Scientist: The target is a bacterial protein containing a DUF2141 domain. Its sequence is: MVKPGNTNCAKAIGWALNGLALAGLLMAAPLQAQYKQKITNDMSRCRGDGPAVSVRVTGIKSGTGIVRAQIYRATKQDWLESGRWLYRIEQPAKAGTMTFCLPVPGPGNYAVAIRHDVNGNDKTDLTQDGGGASNNPAYTLFNLGKPSYTKTSFPVGKEVKSITINLHYM

The starting design is a 71-residue minibinder: GKSLAELIKEFENEKDPEKQIEILIKILRKYRGLTDEQADALRAALRKKKFFPKRYGKLLLALGLIIDFYK

A model of the two together, with the target as the first chain:
Amino acid sequence: MVKPGNTNCAKAIGWALNGLALAGLLMAAPLQAQYKQKITNDMSRCRGDGPAVSVRVTGIKSGTGIVRAQIYRATKQDWLESGRWLYRIEQPAKAGTMTFCLPVPGPGNYAVAIRHDVNGNDKTDLTQDGGGASNNPAYTLFNLGKPSYTKTSFPVGKEVKSITINLHYM
Amino acid sequence: GKSLAELIKEFENEKDPEKQIEILIKILRKYRGLTDEQADALRAALRKKKFFPKRYGKLLLALGLIIDFYK
């Protein structure tokens, strides 16, 4: 583990010897429980080499409440399914435009959903809330406002991928 | 039961706004898991408009992306 690669800290390792909380930091190990990770909006991830996704969100009608960005693997099993988002960033809303930097676990196909929770109550409010998805897909009665992951999927390579999502309200 | 296509046709052909709202609620409950609380909020919001927008795309976008599929 002295090898670079995958840690910084971790080692005092065997250490969990007795409550050696040491192993602990590496115990936050990158489980494949990589879902549901709430993170801060660290824009430095999008100034480096990547991989990451820089999301420009436009059309934000008001500066009240919270704008939430979530990134998913672009699969049927994950897209917009409960608990299947990889990362979530929440920021106080700013009218007009906001930018989010979402990491990804590696190159692949991803999809992003944006919600403006105008009340900040973490409940859907159909009268005020806004929403958007990657690729800004068309919405029809047949998709009932939930576009297929095939319409929202975009590739991310080894670099930072930039996308723009426009919000819509009732 | 009726297919999604049949329910959408009923929705689009319905002239009574209250009945049209209920057809939409029925579709969303069956196909998107709309809860009773969400259905009540949607009814209230749509009644305030008195008239459905000619273009449903933005309405459906808001409904689909802000229904509690993110939890």

Where does it sit?

Colleague: Across several target strands and their neighbouring loops, and around an exposed hydrophobic patch formed by the target's Leu141, Phe142 and Leu144. All structures and binding effects here are computed, so they are plausible guesses rather than measurements.

Scientist: Each candidate edits the best binder so far, our baseline. Are leucine 28 to valine, leucine 61 to arginine, leucine 65 to methionine and aspartate 68 to asparagine likely to strengthen binding?

Colleague: No, they are predicted to weaken it greatly, leaving no reliable pose. Binder Leu61 lies against target Tyr139 and His168, where arginine may bury a charge, though any of the edits could contribute.

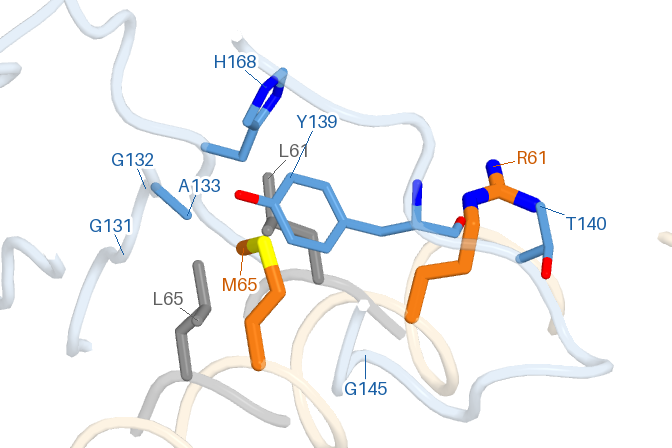
Leucine 65 to methionine and leucine 61 to arginine near target Gly131 and Tyr139, with old side chains gray, new ones orange and target residues blue. These views use one predicted model apiece and draw its polar contacts as dashes; some don't hold up in repeat predictions, and the text doesn't count them.

Scientist: Can a candidate with leucine 4 to lysine and alanine 45 to lysine out-bind the baseline?

Colleague: No, it ties in the prediction, so neither edit stays. Binder Lys4 gains a hydrogen bond to the target's Phe142 backbone, and binder Lys45 reaches target Met170. Exposed hydrogen bonds compete with water, which may limit their value.

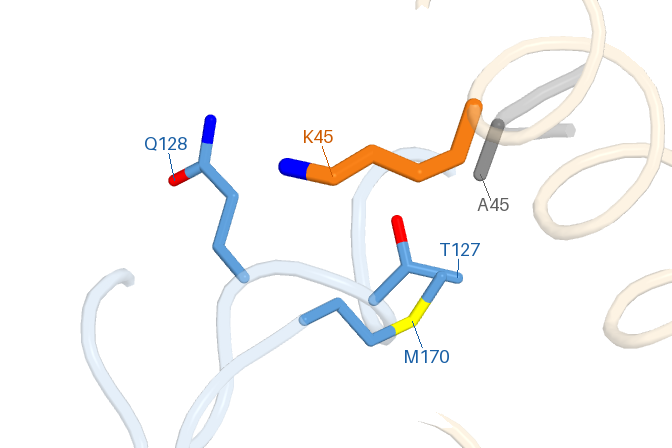
Alanine 45 to lysine, beside target Thr127 and Met170.

Scientist: Choose one label for leucine 4 to lysine, aspartate 68 to alanine and tyrosine 70 to serine: beneficial, detrimental or neutral.

Colleague: Neutral, as modelled, and the baseline stands. Binder Lys4 makes the same bond and Ala68 meets target Leu80, but serine gives up the tyrosine's contact with target Arg115. Gains and losses may cancel.

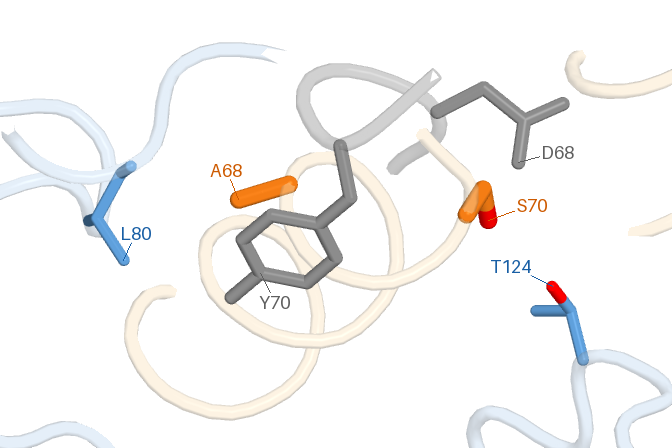
Tyrosine 70 to serine and aspartate 68 to alanine near target Leu80 and Thr124, with the old binder laid onto the new pose.

Scientist: Do leucine 4 to lysine, leucine 63 to valine, leucine 65 to phenylalanine and tyrosine 70 to serine strengthen binding?

Colleague: Yes, predicted binding strengthens, and this becomes the baseline. Binder Phe65 keeps the leucine's contact with target Gly131 and reaches target Ile114 and Arg115, while binder Val63 only grazes target Leu126. Glycine leaves backbone exposed, which plausibly suits a flat ring, although that edit isn't isolated.

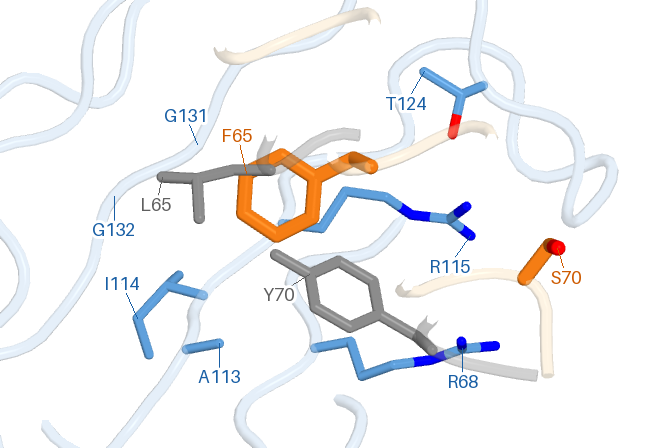
Leucine 65 to phenylalanine and tyrosine 70 to serine, near target Ile114, Arg115 and Gly131.

Scientist: Would you expect leucine 24 to valine, tyrosine 31 to isoleucine, arginine 32 to tryptophan and leucine 60 to tryptophan to destabilise the complex?

Colleague: Yes, I'd expect severe destabilisation, and no convincing pose emerges. The baseline's Tyr31, Arg32 and Leu60 all touch target Leu144. Two tryptophans may overcrowd that cluster, and the arginine side chain that bonds to the target backbone is gone.

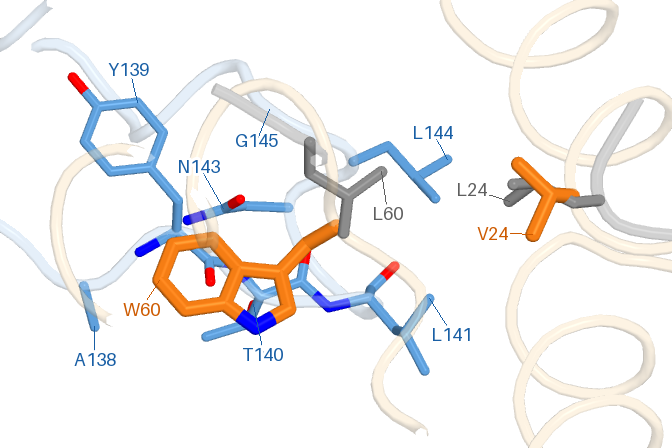
Leucine 60 to tryptophan and leucine 24 to valine, laid onto the earlier pose with target Leu141 and Leu144.

Scientist: Do glutamate 12 to leucine, leucine 28 to arginine, alanine 45 to leucine and lysine 49 to glutamate strengthen the binder's hold?

Colleague: No, computed binding gets weaker. Binder Arg28 mostly loses the leucine's contact with target Leu144, and binder Glu49 lets go of target Met170. Both hydrophobic partners probably prefer a nonpolar stretch of side chain to these new charged groups.

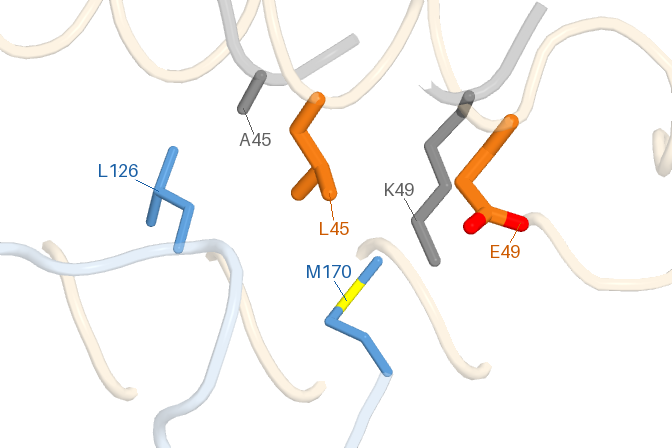
Alanine 45 to leucine and lysine 49 to glutamate, near target Leu126 and Met170.

Scientist: Are leucine 42 to methionine, aspartate 68 to lysine and lysine 71 to glutamate likely to strengthen binding?

Colleague: No, the prediction is weaker binding. The pose shifts, and although binder Glu71 gains a backbone hydrogen bond with target Trp85, binder positions 68 and 60 leave target Leu80 and Thr140, respectively. The lost packing may outweigh the bond.

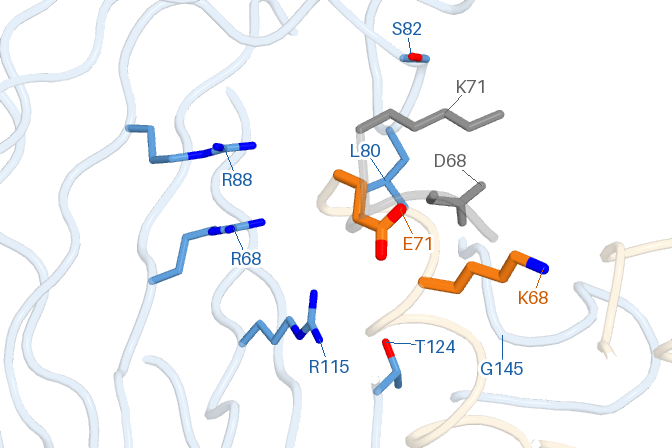
Lysine 71 to glutamate and aspartate 68 to lysine, near target Leu80, Ser82 and Arg88.

Scientist: Can lysine 4 to methionine with alanine 45 to leucine out-bind the baseline?

Colleague: No, it is predicted to fall short. Methionine still touches target Leu144 but cannot donate lysine's hydrogen bond to target Phe142. Binder position 45 trades target Leu126 for Thr127 and Met170, so either edit could be responsible.

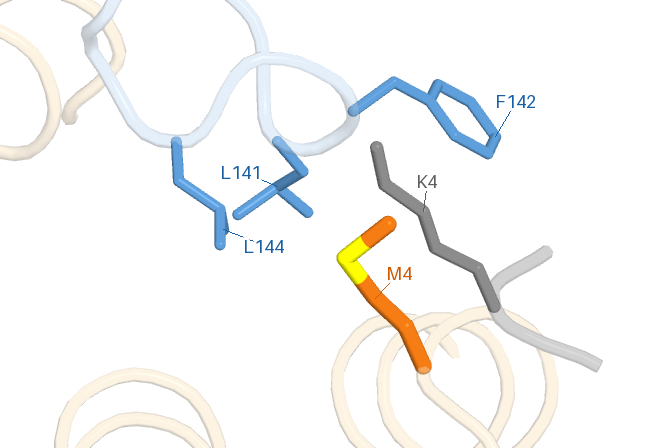
Lysine 4 to methionine, beside target Leu141, Phe142 and Leu144.

Scientist: Which label fits tyrosine 31 to methionine with valine 63 to tyrosine: beneficial, detrimental or neutral?

Colleague: Strongly detrimental in the prediction, with the binder's placement uncertain. The binder loses a ring against target Leu144 and gains a bulky one where valine only brushes target Leu126. Crowding is possible, but that is a guess.

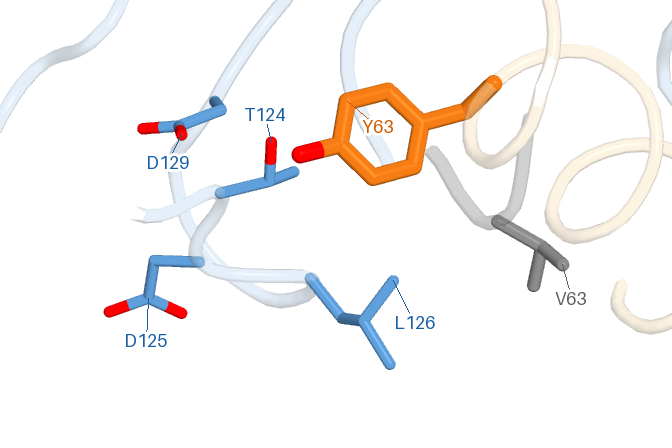
Valine 63 to tyrosine, laid onto the earlier pose near target Leu126 and Asp129.

Scientist: Do tyrosine 31 to valine and lysine 58 to tyrosine strengthen binding?

Colleague: No, modelled binding gets far weaker, without a dependable pose. Short, branched valine may fail to reach target Leu144, and a rigid ring may not follow lysine's path along target Tyr169 and Met170.

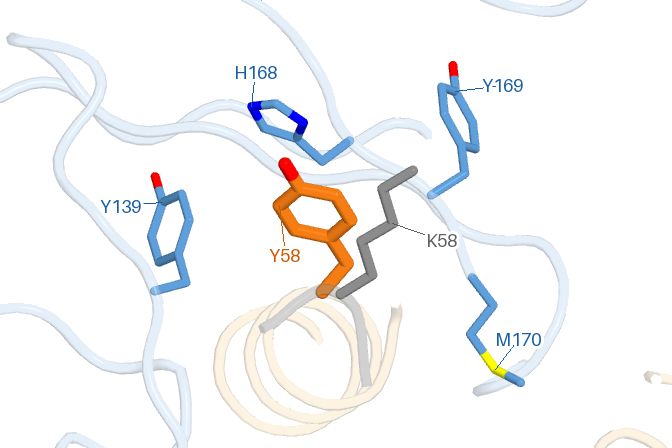
Lysine 58 to tyrosine, near target Tyr169 and Met170.

Scientist: Would you expect lysine 4 to alanine and isoleucine 27 to proline to destabilise the complex?

Colleague: Yes, a large loss is predicted, and no pose is trustworthy. Proline probably disrupts the binder's second helix, where Ile27 meets target Leu144. Alanine also removes the group that bonds to target Phe142.

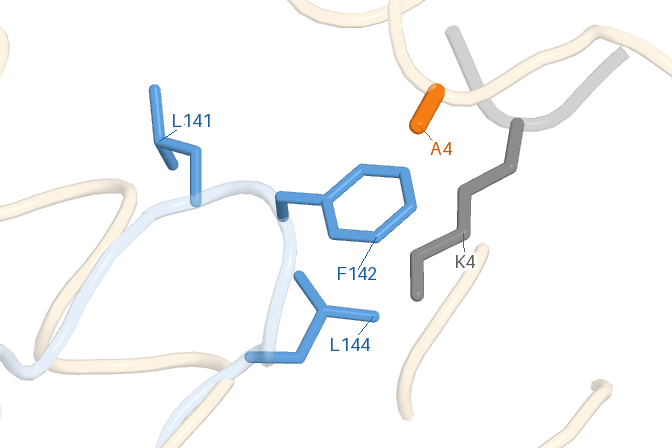
Lysine 4 to alanine, laid onto the earlier pose beside target Phe142 and Leu144.

Scientist: Do alanine 45 to lysine, leucine 61 to isoleucine and aspartate 68 to alanine strengthen the binder's hold?

Colleague: Yes, predicted binding is far stronger, making this the baseline. Binder Ile61 keeps target Tyr139 and exchanges target Gly131 and His168 for Thr140, Leu141 and Met170. Binder Lys45 meets target Thr127, and binder Ala68 meets target Lys146. In the shifted pose, binder Phe69 nestles among target Leu80, Ala113, Ala133, Tyr139 and Pro147. The edits at 45 and 68 both appear in earlier ties, which hints at isoleucine's shape, but the combination may matter.

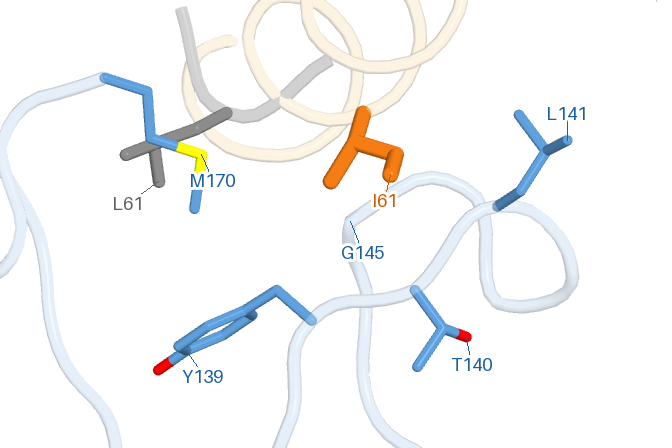
Leucine 61 to isoleucine near target Tyr139, Leu141 and Met170, with the old binder laid onto the new pose.

Scientist: Are arginine 32 to glutamine, alanine 62 to aspartate, phenylalanine 65 to tyrosine and phenylalanine 69 to isoleucine likely to strengthen binding?

Colleague: No, they are expected to weaken it sharply. Binder Ile69 loses most of the ring's partners, and binder Gln32 drops the bond to target Asn143. Binder Tyr65 gains a bond to target Gly132, but burying its hydroxyl, or setting aspartate against target Met170, may be costly.

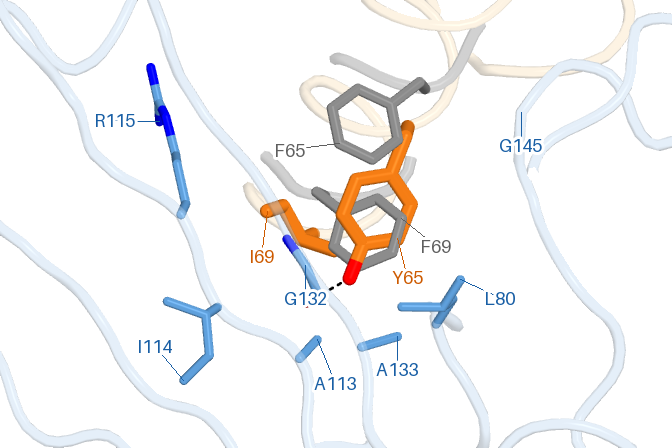
Phenylalanine 65 to tyrosine and phenylalanine 69 to isoleucine, near target Ala113, Arg115 and Gly132.

Scientist: Can a candidate with glutamate 12 to tyrosine, glutamine 38 to serine, glycine 64 to leucine and isoleucine 66 to arginine out-bind the baseline?

Colleague: No, it falls far short as modelled. Binder Arg66 forms a salt bridge with target Asp129 but abandons target Leu126. Binder Leu64 presses against target Leu144 and Gly145, and the pose moves, taking binder Ile8 and Ile27 off that leucine. The added bulk may act as a wedge.

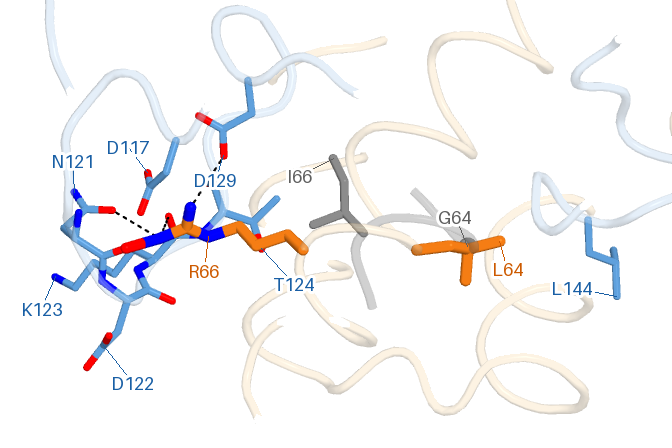
Isoleucine 66 to arginine and glycine 64 to leucine near target Asp129 and Leu144, with the old binder laid onto the new pose.

Scientist: Beneficial, detrimental or neutral: valine 63 to leucine, phenylalanine 65 to leucine and serine 70 to phenylalanine?

Colleague: Detrimental, by a wide predicted margin. The binder shifts, its Leu65 lacks the ring's contacts with target Tyr139, Gly145 and Met170, and its Phe70 cannot make serine's hydrogen bond to target Thr124. Both losses plausibly contribute.

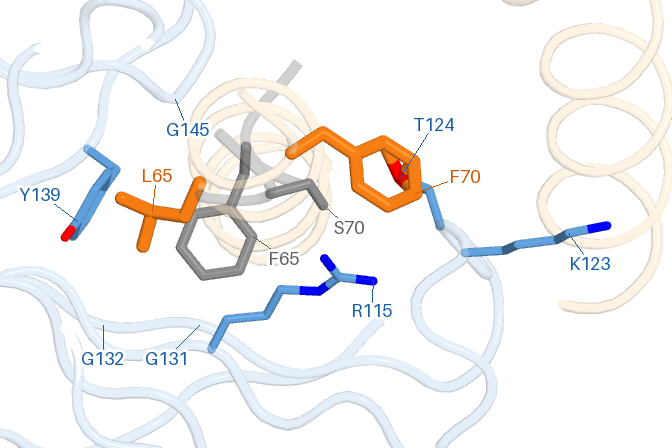
Phenylalanine 65 to leucine and serine 70 to phenylalanine, near target Thr124, Gly131 and Tyr139.

Scientist: Do phenylalanine 52 to glycine and tyrosine 56 to methionine strengthen binding?

Colleague: Yes, computed binding strengthens, and both join the baseline. Neither position holds a lasting target contact before or after, so contacts don't explain it. Perhaps the binder's loop and adjoining fourth helix settle more comfortably.

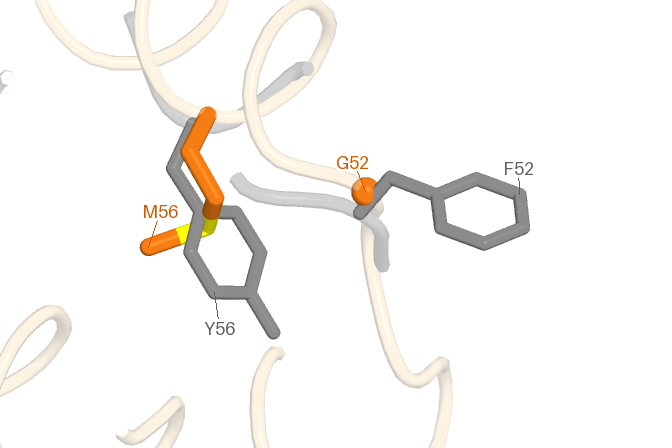
Phenylalanine 52 to glycine and tyrosine 56 to methionine, with no target residue close enough to draw.

Scientist: Would you expect isoleucine 25 to leucine, isoleucine 61 to proline, phenylalanine 65 to proline and lysine 71 to arginine to destabilise the complex?

Colleague: Yes, the predicted destabilisation is large. Both prolines lose contact with target Met170 and, lacking a backbone hydrogen bond donor, probably strain the binder's fourth helix. Binder Arg71 also brings positive charge close to target Lys146.

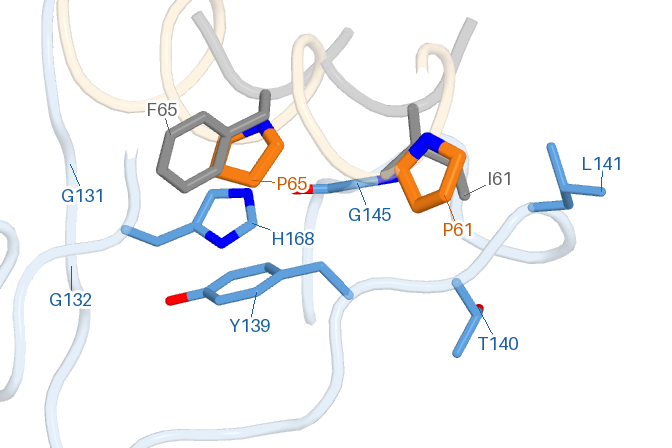
Phenylalanine 65 to proline and isoleucine 61 to proline, near target Tyr139, Leu141 and Gly145.

Scientist: Do tyrosine 31 to alanine, arginine 32 to leucine, isoleucine 61 to threonine and phenylalanine 69 to isoleucine strengthen the binder's hold?

Colleague: No, predicted binding gets much weaker. The pose changes, binder Leu32 makes no bonds to the target backbone, binder Thr61 retains only target Tyr139, and binder Ile69 leaves target Leu80 and Pro147. The smaller side chains seem to underfill the site.

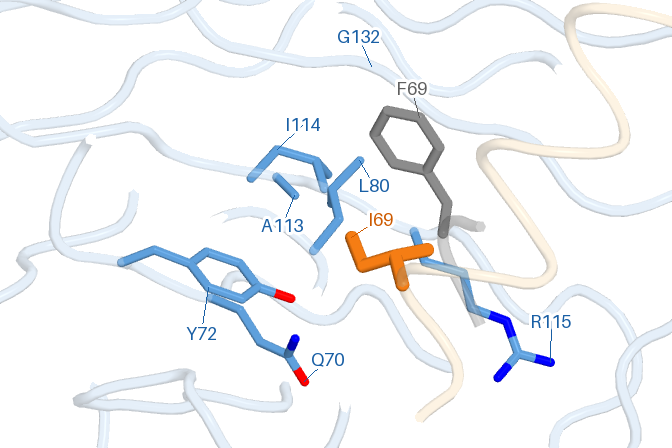
Phenylalanine 69 to isoleucine, near target Leu80, Ala113 and Arg115.

Scientist: Which design is best overall?

Colleague: The candidate that adds Gly52 and Met56 to the binder's retained Lys4, Lys45, Ile61, Val63, Phe65, Ala68 and Ser70. It is predicted to bind far better than the start, with a confidently modelled interface. Its sequence is: GKSKAELIKEFENEKDPEKQIEILIKILRKYRGLTDEQADALRAKLRKKKFGPKRMGKLLIAVGFIIAFSK

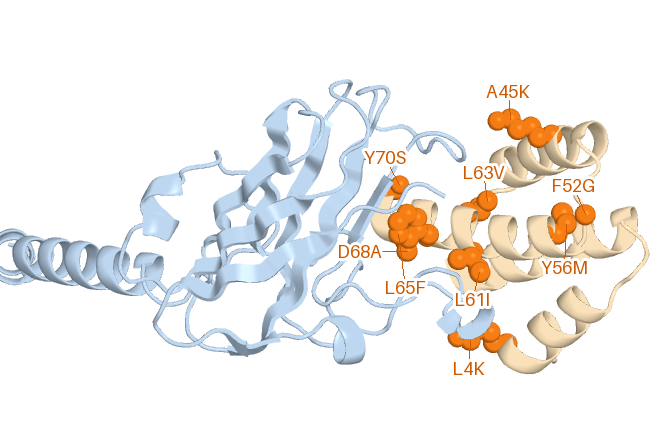
The whole final complex, with the target pale blue, the binder pale orange and side chains that differ from the start as orange spheres.

Scientist: So what does this target want from a binder?

Colleague: The predictions favor a largely hydrophobic cradle for target Leu141 and Leu144, built from binder Ile8, Ile27, Tyr31 and Leu60. At its rim, long hydrogen bond donors, binder Lys4 and Arg32, reach the target backbone.

Along the binder's fourth helix, they favor branched Ile61 against target Tyr139 and Met170, aliphatic Val63 and Ile66 against target Leu126, and phenylalanines at 65 and 69 over the target's glycine- and alanine-rich strands. Small residues fit at binder 64, 68 and 70, with Ser70 bonding to target Thr124.

They disfavor helix prolines, new charges against hydrophobic patches, extra bulk at binder 60 or 64, and losing the rings at binder 31, 65 or 69. Because the edits come in groups, each single-position preference remains an inference.